Mutations in a nanobody against a tetratricopeptide repeat protein from *Saccharophagus degradans*

The target was a tetratricopeptide repeat protein from *Saccharophagus degradans*, possibly represented here by a single domain. Such proteins are built from repeated pairs of helices. Every structure and every statement about binding below came from computation, not from experiment.

Target sequence: MNNRIIFSVLLMLSSVCFAQSDFDRAEHLRMKKDYEEAIKHYYIAFESGSPEAAHWLGAFYYDGVGVPKNAAVAGAYFYAAANAGVVGSMVYLANMHISGNGVSKNCKKAEEWIRKFSNGSMPLAWVEQIADCKEKI

The binder was a nanobody, a single antibody domain of 118 residues that normally meets its target through three loops, CDR1, CDR2 and CDR3. Residues were numbered sequentially along each chain, not by an antibody scheme.

Starting design: QVQLQESGGGLVQPGGSLRLSCAASGSTFLIAAIGWYRQVPGKERELVATIYSNGYTLFADSARGRFTISRGNAKNTVYLQMNNLKPEDTAVYYCWSRSYLSPVPDTWGQGTQVTVSS

Backbone model:
Amino acid sequence: MNNRIIFSVLLMLSSVCFAQSDFDRAEHLRMKKDYEEAIKHYYIAFESGSPEAAHWLGAFYYDGVGVPKNAAVAGAYFYAAANAGVVGSMVYLANMHISGNGVSKNCKKAEEWIRKFSNGSMPLAWVEQIADCKEKI
Amino acid sequence: QVQLQESGGGLVQPGGSLRLSCAASGSTFLIAAIGWYRQVPGKERELVATIYSNGYTLFADSARGRFTISRGNAKNTVYLQMNNLKPEDTAVYYCWSRSYLSPVPDTWGQGTQVTVSS
């Protein structure tokens, strides 16, 4: 096996290990409601490649829990998580694109996220919201 | 919202086994994780085990190797199998869930007493 390939694999495994460790710490702190400290560990985990950490950073900025509310920052974190497959971030982005909160209003982009977390379908619960979105353009 | 219903607690001798169940109902597709905490009166709540929606599991050091956590396919039920129980495992065990849509803890069960007699 090529030494460069082996070295690269070891570096990736090391990063995943650190991301999981800091993510686990952040999860524990969040459950204890130590949100400011949890955010520090989510940030470390995010920088180490955790898409779940990006999701929770997004949620904290979206609601202003442990940090000042900032929908635009939330949107950026949600996009990082959603592009890596985190369903919760896709749900947030769908709602945010419908309302134009933190991201531009974009009914087509909202539909794309909804279909992605719904296996290509448009669930009945979302049909009225998308119709309303398109009417207010 | 999600509702949680715990069962399976009780009295057991040291070395024995118990299986706790946590049945989730409501908006279960939004559940990011289900898990178990335990609390001995006067002490901080202690994480026991977690199962994530992607199947990943976490265990506290005190539970590793003795407990397993699993999910029933059809019922959104999570099981905590506790083997080789010790008096130190005596506590109220709480099922909990975390939604993707809340940065704060969302749902806790009512708790079930596990007592390991010495």
């Amino acid at each position: 096996m090529n030494n460069r390939i082996i070295f690269s694999v070891l570096l990736m495994l090391s990063s995943v290990c650190f991301a999981q460790s800091d993510f686990d710490r952040a999860e524990h702190l969040r459950m204890k409601k130590d949100y400011e400290e949890a955010i520090k560990h989510y940030y470390i985990a995010f920088e180490s490649g955790s898409p779940e950490a990006a999701h929770w950073l997004g949620a904290f900025y979206y609601d202003g829990v442990g940090v000042p509310k900032n929908a635009a920052v939330a949107g950026a974190y949600f996009y990082a998580a959603a592009n890596a497959g985190v369903v919760g971030s896709m749900v947030y982005l769908a709602n945010m694109h419908i309302s134009g909160n933190g991201v531009s209003k974009n009914c087509k982009k909202a539909e794309e996220w909804i279909r992605k977390f719904s296996n290509g379908s448009m669930p009945l619960a979302w049909v009225e919201q998308i119709a309303d979105c398109k009417e207010k353009i | 919202q999600v509702q949680l219903q715990e069962s399976g607690g009780g009295l057991v001798q040291p070395g024995g086994s118990l299986r706790l169940s946590c049945a989730a109902s409501g908006s279960t597709f939004l559940i990011a994780a289900i898990g178990w905490y335990r609390q001995v009166p006067g002490k901080e709540r202690e994480l026991v085990a977690t199962i994530y929606s992607n199947g990943y599991t976490l265990f506290a050091d005190s539970a590793r190797g003795r407990f397993t956590i699993s999910r029933g396919n059809a019922k959104n039920t999570v099981y905590l199998q506790m083997n080789n129980l010790k008096p130190e495992d005596t506590a109220v065990y709480y099922c909990w869930s975390r939604s993707y849509l809340s940065p704060v803890p969302d749902t806790w069960g009512q708790g079930t007493q596990v007592t390991v007699s010495s």

The starting design had no reliably predicted position on the target, so none of its residues could be assigned a contact. Its loops nevertheless offered a varied surface. CDR1 contained Phe29 and Leu30; CDR2 contained Tyr52, Asn54, Tyr56 and Leu58; and the long CDR3 ran from Trp96 to Asp106 with aromatic, aliphatic, polar and charged residues. Each mutant below was compared with the parent sequence, meaning the best design at that point.

1. With Y56L applied in CDR2, binding to the target was predicted to be reduced, and the parent sequence was retained. The mutation replaced an aromatic side chain carrying a hydroxyl group with a smaller, purely aliphatic one. Neither version was placed reliably on the target, so no contact could be said to have been lost. The result counted against leucine at position 56 but did not show what tyrosine had been doing there.

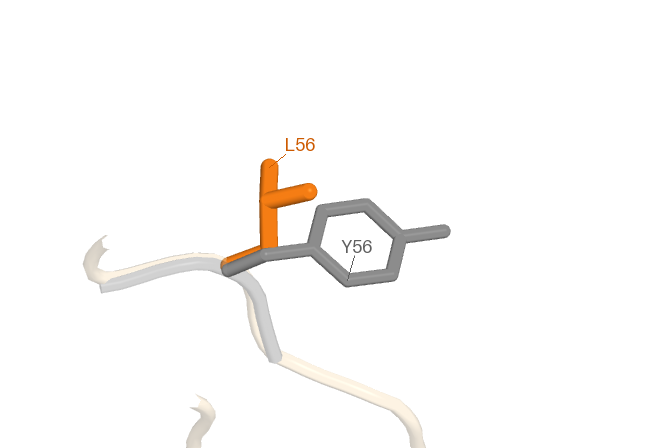
Close-up of Y56L, with the old side chain in gray and the new one in orange, the old binder laid onto the new pose; no target residue (blue in these views) is close enough to be drawn. Each close-up shows one of several predicted models, with close polar atoms joined by dashes; the text follows the consensus of the predictions, so the two can differ.

2. Bearing L101F in CDR3, the mutant was predicted to bind the target less strongly, and the parent sequence stood. Phenylalanine kept the hydrophobic character of the binder's Leu101 but was larger, flat and aromatic. Both poses were uncertain, so the contacts could not explain the decline. The comparison suggested only that added bulk at this position brought no predicted gain.

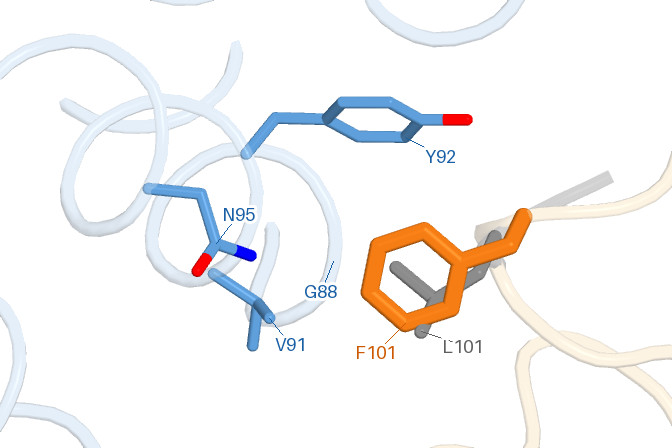
Close-up of L101F, with target residues Gly88, Val91, Tyr92 and Asn95.

3. Under N54L + Y100N + L101I, the predicted affinity moved downward, and the mutant was set aside. In CDR2, a polar asparagine became a greasy leucine. In CDR3, Tyr100 lost its aromatic ring to asparagine, while Leu101 was exchanged for isoleucine, a side chain of the same size but different branching. Three changes were made at once and no pose was dependable, so the loss could not be assigned to any one of them.

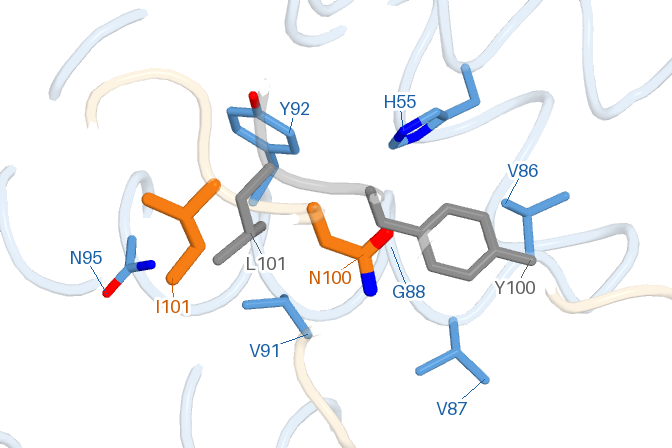
Close-up of Y100N and L101I, with target residues His55, Val86, Val87, Gly88, Val91, Tyr92 and Asn95.

4. For Y100T + P103V against the parent sequence, the predicted advantage lay with the parent. Both mutations were in CDR3. Threonine removed the aromatic ring of the binder's Tyr100, and valine replaced the rigid Pro103 with an ordinary, more flexible residue. With neither design positioned reliably, it remained open whether the lost ring, the lost proline or both accounted for the result.

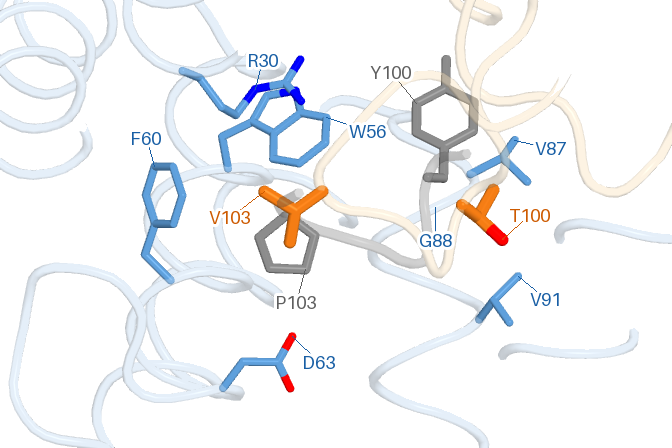
Close-up of Y100T and P103V, with target residues Arg30, Trp56, Phe60, Asp63, Val87, Gly88 and Val91.

5. The A32G + L58V + Y100L mutant was predicted to bind less strongly than the parent sequence, which was kept. Glycine removed the small side chain of Ala32 in CDR1, valine shortened Leu58 in CDR2, and leucine replaced the aromatic Tyr100 in CDR3. Position 100 had now been given a polar amide, a small hydroxyl-bearing side chain and an aliphatic one, each alongside other mutations and each without benefit. No trustworthy contacts were available to separate the three effects.

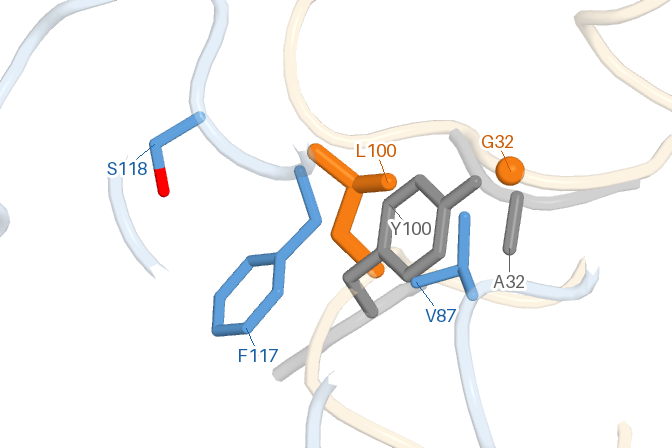
Close-up of A32G and Y100L, the old binder laid onto the new pose, with target residues Val87, Phe117 and Ser118.

6. With L30N + R98W applied, binding was expected to be reduced, and the parent sequence continued unchanged. In CDR1, the hydrophobic Leu30 became a polar asparagine. In CDR3, the positively charged Arg98 became a large, neutral tryptophan. These were marked reversals of character at two separate sites, but the poses were too uncertain to show which of them mattered.

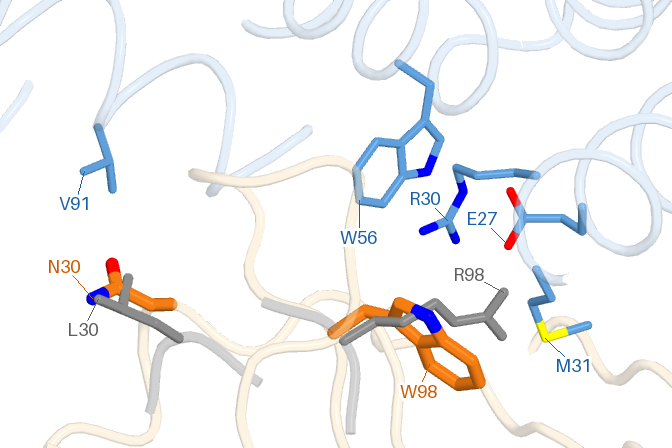
Close-up of L30N and R98W, with target residues Glu27, Arg30, Met31, Trp56 and Val91.

7. Bearing Y52I + S99E + P103R, the mutant was predicted to bind the target less strongly, and it was not carried forward. Isoleucine removed the aromatic ring and hydroxyl of Tyr52 in CDR2. In CDR3, glutamate placed a negative charge at position 99, and arginine replaced the rigid Pro103 with a long, positively charged side chain. The absence of a dependable pose again left the contacts silent on the cause.

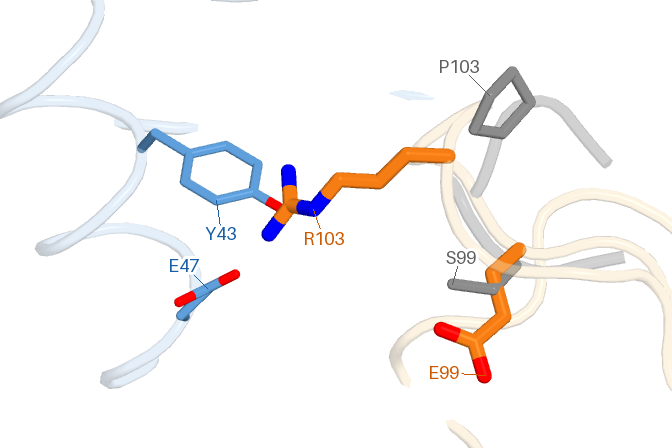
Close-up of S99E and P103R, the old binder laid onto the new pose, with target residues Tyr43 and Glu47.

8. Under L58N + Y100W + S102W, the predicted affinity moved sharply upward, and this mutant became the parent sequence. The binder now had a position that could be described. In CDR3, Trp100 rested against the target's Glu52, His55, Trp56, Val86 and Gly88, while its backbone hydrogen-bonded to His55. Trp102 covered Tyr35, Trp56 and Val65 of the target, with a backbone hydrogen bond to Tyr92. Asn58 in CDR2 had no lasting contact. The two large aromatic side chains probably suited this partly hydrophobic surface, although the three mutations were not tested separately.

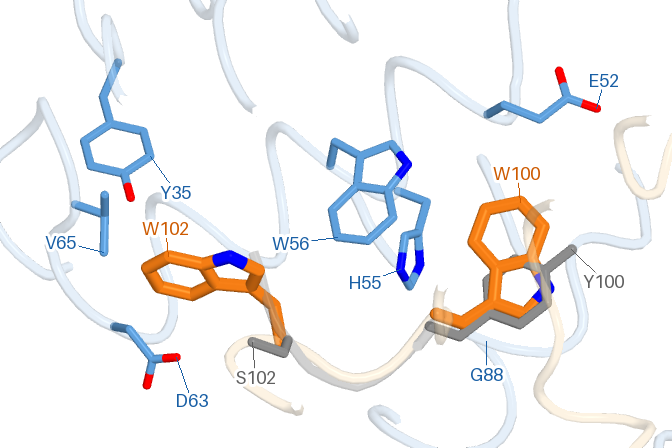
Close-up of Y100W and S102W, with target residues Tyr35, Glu52, His55, Trp56, Asp63, Val65 and Gly88.

9. For Y52N + N54F + L101R against the parent sequence, the predicted advantage lay heavily with the parent. In CDR2, Tyr52 had packed against the target's Phe23; Asn52 hydrogen-bonded to Glu52 instead. Asn54 gave up a hydrogen bond to the target's Gln20, and Phe54 lay against Pro51, Glu52 and Val86. In CDR3, Leu101 had covered the target's Val91 and Tyr92, whereas Arg101 kept only a slight contact with Tyr92. A charged side chain was probably a poor substitute for leucine there, but the combined loss could not be divided among the mutations.

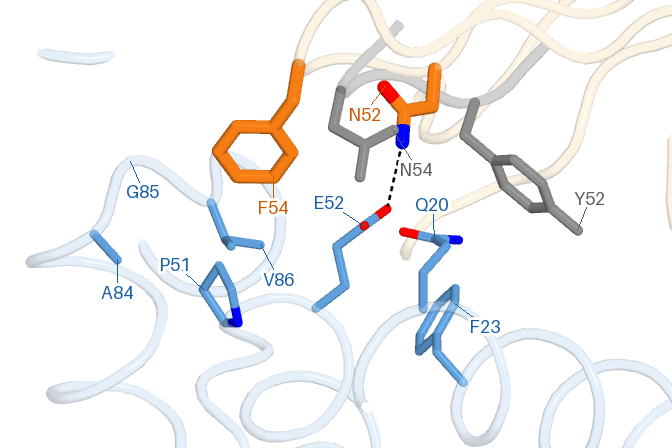
Close-up of Y52N and N54F, with target residues Gln20, Phe23, Pro51, Glu52, Ala84, Gly85 and Val86.

10. The L30F mutant was predicted to bind far less strongly than the parent sequence, which was retained. Leu30, in CDR1, had made only a marginal contact with the target's Val91. Once the larger aromatic residue was introduced, the binder no longer had a reliable predicted position. So slight a contact could not account for so large a change, and the cause remained unexplained.

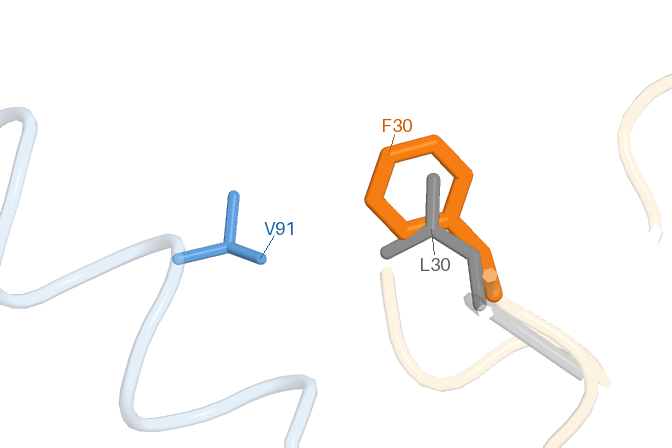
Close-up of L30F, with target residue Val91.

11. With R98N applied, binding was predicted to be roughly maintained, and the parent sequence was kept. Arg98 in CDR3 had packed against the target's Met31 while lying close to Arg30, which carried the same positive charge. Asn98 made only light contact with the target's Glu27 and Arg30. The relief of charge repulsion may have offset the lost packing, which would fit the near tie.

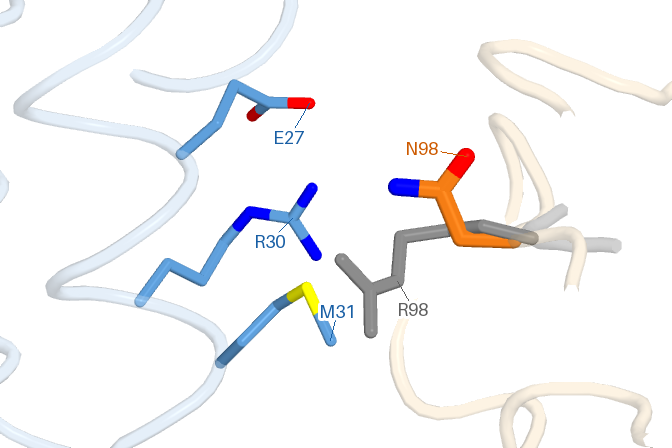
Close-up of R98N, with target residues Glu27, Arg30 and Met31.

12. Bearing Y56R, the mutant was predicted to bind the target far more strongly, and it became the parent sequence. Tyr56 in CDR2 had packed against the target's Val16 and Gln20. Arg56 kept the contact with Gln20 and formed a salt bridge with Asp24. Elsewhere, the binder's Tyr37 and Trp96 came to rest on the target's Met31, and Asn58 on Asp24, while Arg98 lost its packing on Met31 and Trp102 its packing on Trp56. The pairing of opposite charges at Asp24 was the likeliest reason for the gain, and this mutation had been tested alone.

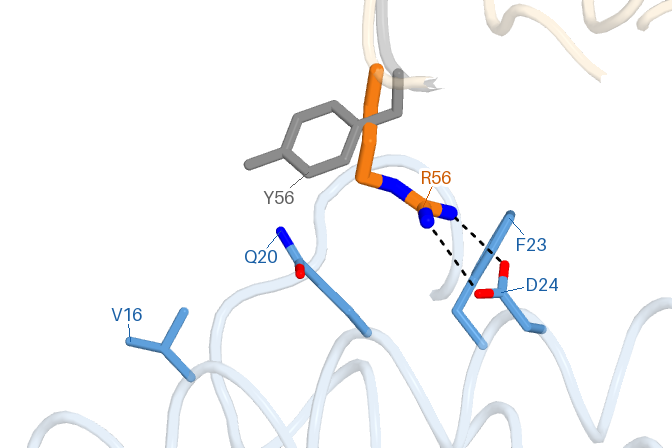
Close-up of Y56R, with target residues Val16, Gln20, Phe23 and Asp24.

13. Under S99L + L101E, the predicted affinity fell steeply, and the parent sequence stood. Both mutations were in CDR3. Ser99 had touched the target's Arg30 and Trp56 only lightly, and Leu99 kept just a light touch on Trp56. Leu101 lost its packing on the target's Val91 and Tyr92, leaving Glu101 with a faint contact to Tyr92. The binder's Phe29 also came away from Val87. A negative charge probably fitted poorly where leucine had met a hydrophobic patch, though S99L may have contributed.

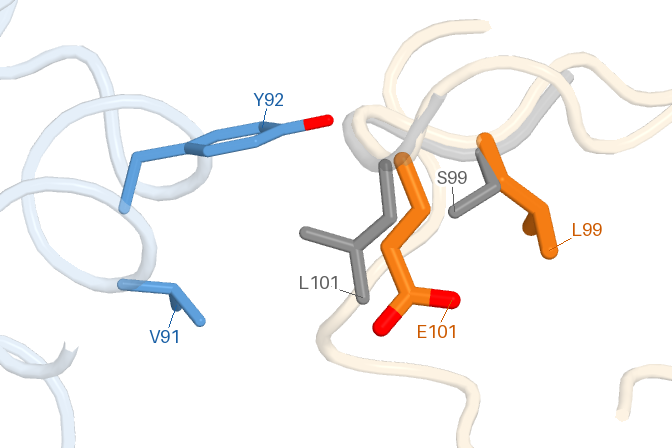
Close-up of S99L and L101E, with target residues Val91 and Tyr92.

14. For P105R against the parent sequence, the predicted advantage lay strongly with the parent. Neither Pro105, near the end of CDR3, nor its arginine replacement had a lasting contact with the target. The differences appeared elsewhere: the binder's Val104 gained packing on Trp56, but Tyr37 left Met31, Tyr52 lost a hydrogen bond to Asp24, and Asn58 left Asp24. These losses were consistent with the decline, but the contacts did not show how position 105 caused them.

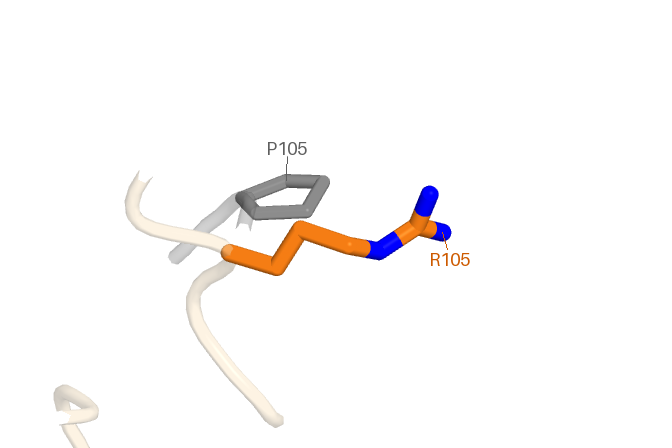
Close-up of P105R; no target residue is close enough to be drawn.

15. The V104T + P105R mutant was predicted to bind more strongly than the parent sequence, which it replaced. Val104 had made no lasting contact, whereas Thr104 packed against the target's Tyr35 and Val65. Arg105 only grazed Arg30. The binder's Ala32 and Pro103 gained packing on Trp56, and Arg98 gained a hydrogen bond to Tyr42, while Trp102 lost its packing on Arg30, Tyr35 and Phe60. Since P105R alone had been predicted to be harmful, V104T evidently made the difference in its presence; the effect of V104T alone remained unknown.

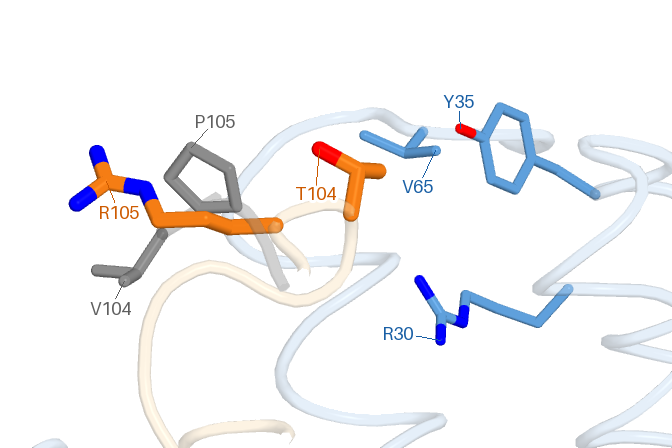
Close-up of V104T and P105R, the old binder laid onto the new pose, with target residues Arg30, Tyr35 and Val65.

16. With D106L applied, binding was predicted to be greatly reduced, and the parent sequence was retained. Asp106, at the end of CDR3, had formed a salt bridge with the target's Arg30 and packed against Met31; Leu106 made no lasting contact. The binder also lost a salt bridge from Glu44 to Lys32, a hydrogen bond from Tyr52 to Asp24, and the packing of Asn58 on Asp24. A new backbone hydrogen bond from Leu101 to Tyr92 did not compensate. Removing the negative charge opposite Arg30 was the probable source of the loss.

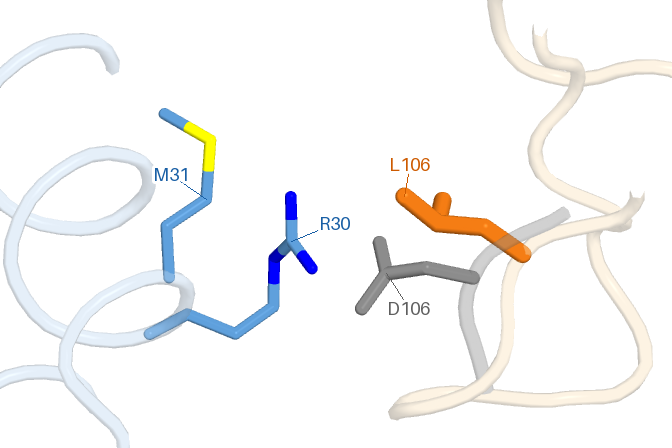
Close-up of D106L, with target residues Arg30 and Met31.

17. Bearing R98Q + W102Y, the mutant was predicted to bind the target less strongly, and it was not adopted. Arg98 had formed a salt bridge with the target's Glu27 and a hydrogen bond to Tyr42, besides packing on Arg30 and Trp56. Gln98 kept that packing and hydrogen-bonded to Arg30, but being neutral it could not keep the salt bridge. Tyr102 lost the backbone hydrogen bond that Trp102 had made to Tyr92. The loss of charge pairing may have contributed, but the two mutations could not be separated.

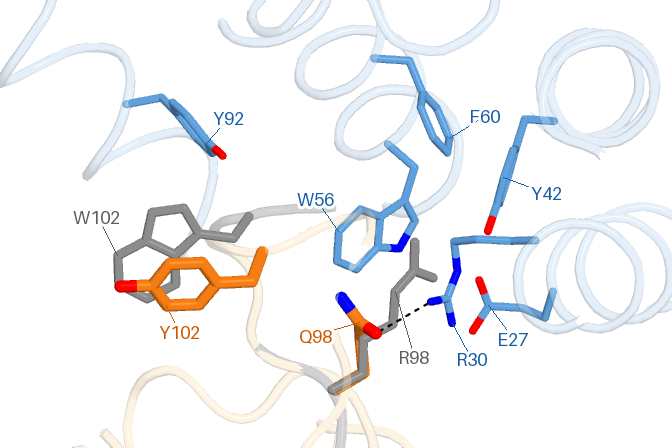
Close-up of R98Q and W102Y, with target residues Glu27, Arg30, Tyr42, Trp56, Phe60 and Tyr92.

18. Under N54S + R105M, the predicted affinity scarcely moved, and the parent sequence was kept. Asn54 in CDR2 had hydrogen-bonded to the target's Glu52; the shorter Ser54 only brushed against it. At position 105, arginine and methionine alike made no more than a glancing contact with Arg30. The near tie suggested that neither the hydrogen bond nor the positive charge at 105 was critical, unless the two effects cancelled.

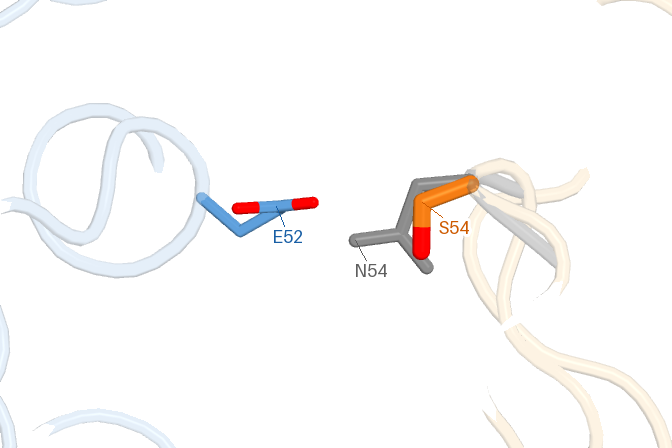
Close-up of N54S, with target residue Glu52.

The best design overall was therefore the V104T + P105R mutant of paragraph 15, which also carried L58N, Y100W, S102W and Y56R. It was predicted to bind far more strongly than the starting design, in a pose predicted with confidence.

Final design: QVQLQESGGGLVQPGGSLRLSCAASGSTFLIAAIGWYRQVPGKERELVATIYSNGRTNFADSARGRFTISRGNAKNTVYLQMNNLKPEDTAVYYCWSRSWLWPTRDTWGQGTQVTVSS

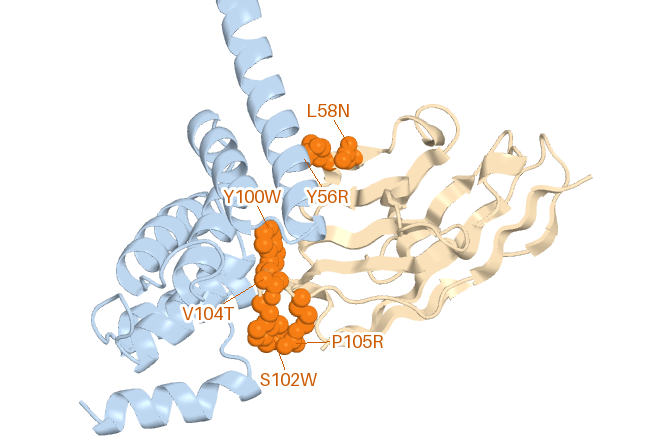
The whole final complex, with the target in pale blue, the binder in pale orange, and the side chains that differ from the starting design shown as orange spheres.

Taken together, the predictions favored a binder that combined a hydrophobic CDR3 with well-placed charges. At the center, Trp100 packed against the target's Glu52, His55, Trp56, Val86 and Gly88. Asparagine, threonine and leucine at position 100 had all appeared in weaker mutants, though always in company and before a reliable pose existed. Trp102 arrived in the same successful combination, so its own share remained uncertain. Leu101 covered Val91 and Tyr92, and all replacements tried there accompanied a predicted loss; only phenylalanine was tested alone. Pro103, resting on Trp56, Ala59, Phe60 and Asp63, was also best left in place, on the weaker evidence of combined mutations.

Charge had to match its surroundings. Position 56 favored arginine, facing Asp24, and position 106 favored aspartate, facing Arg30; both conclusions rested on single mutations. Position 98 was more tolerant: its arginine paired with Glu27 in the final design but lay near Arg30, and asparagine had nearly matched it in an earlier parent sequence. Position 54 likewise appeared to accept a small polar residue.

The predictions advised against enlarging Leu30 to phenylalanine, placing charge at position 101, or removing the charge at 106. They also advised against introducing Arg105 without Thr104, a reminder that neighboring mutations should be judged together.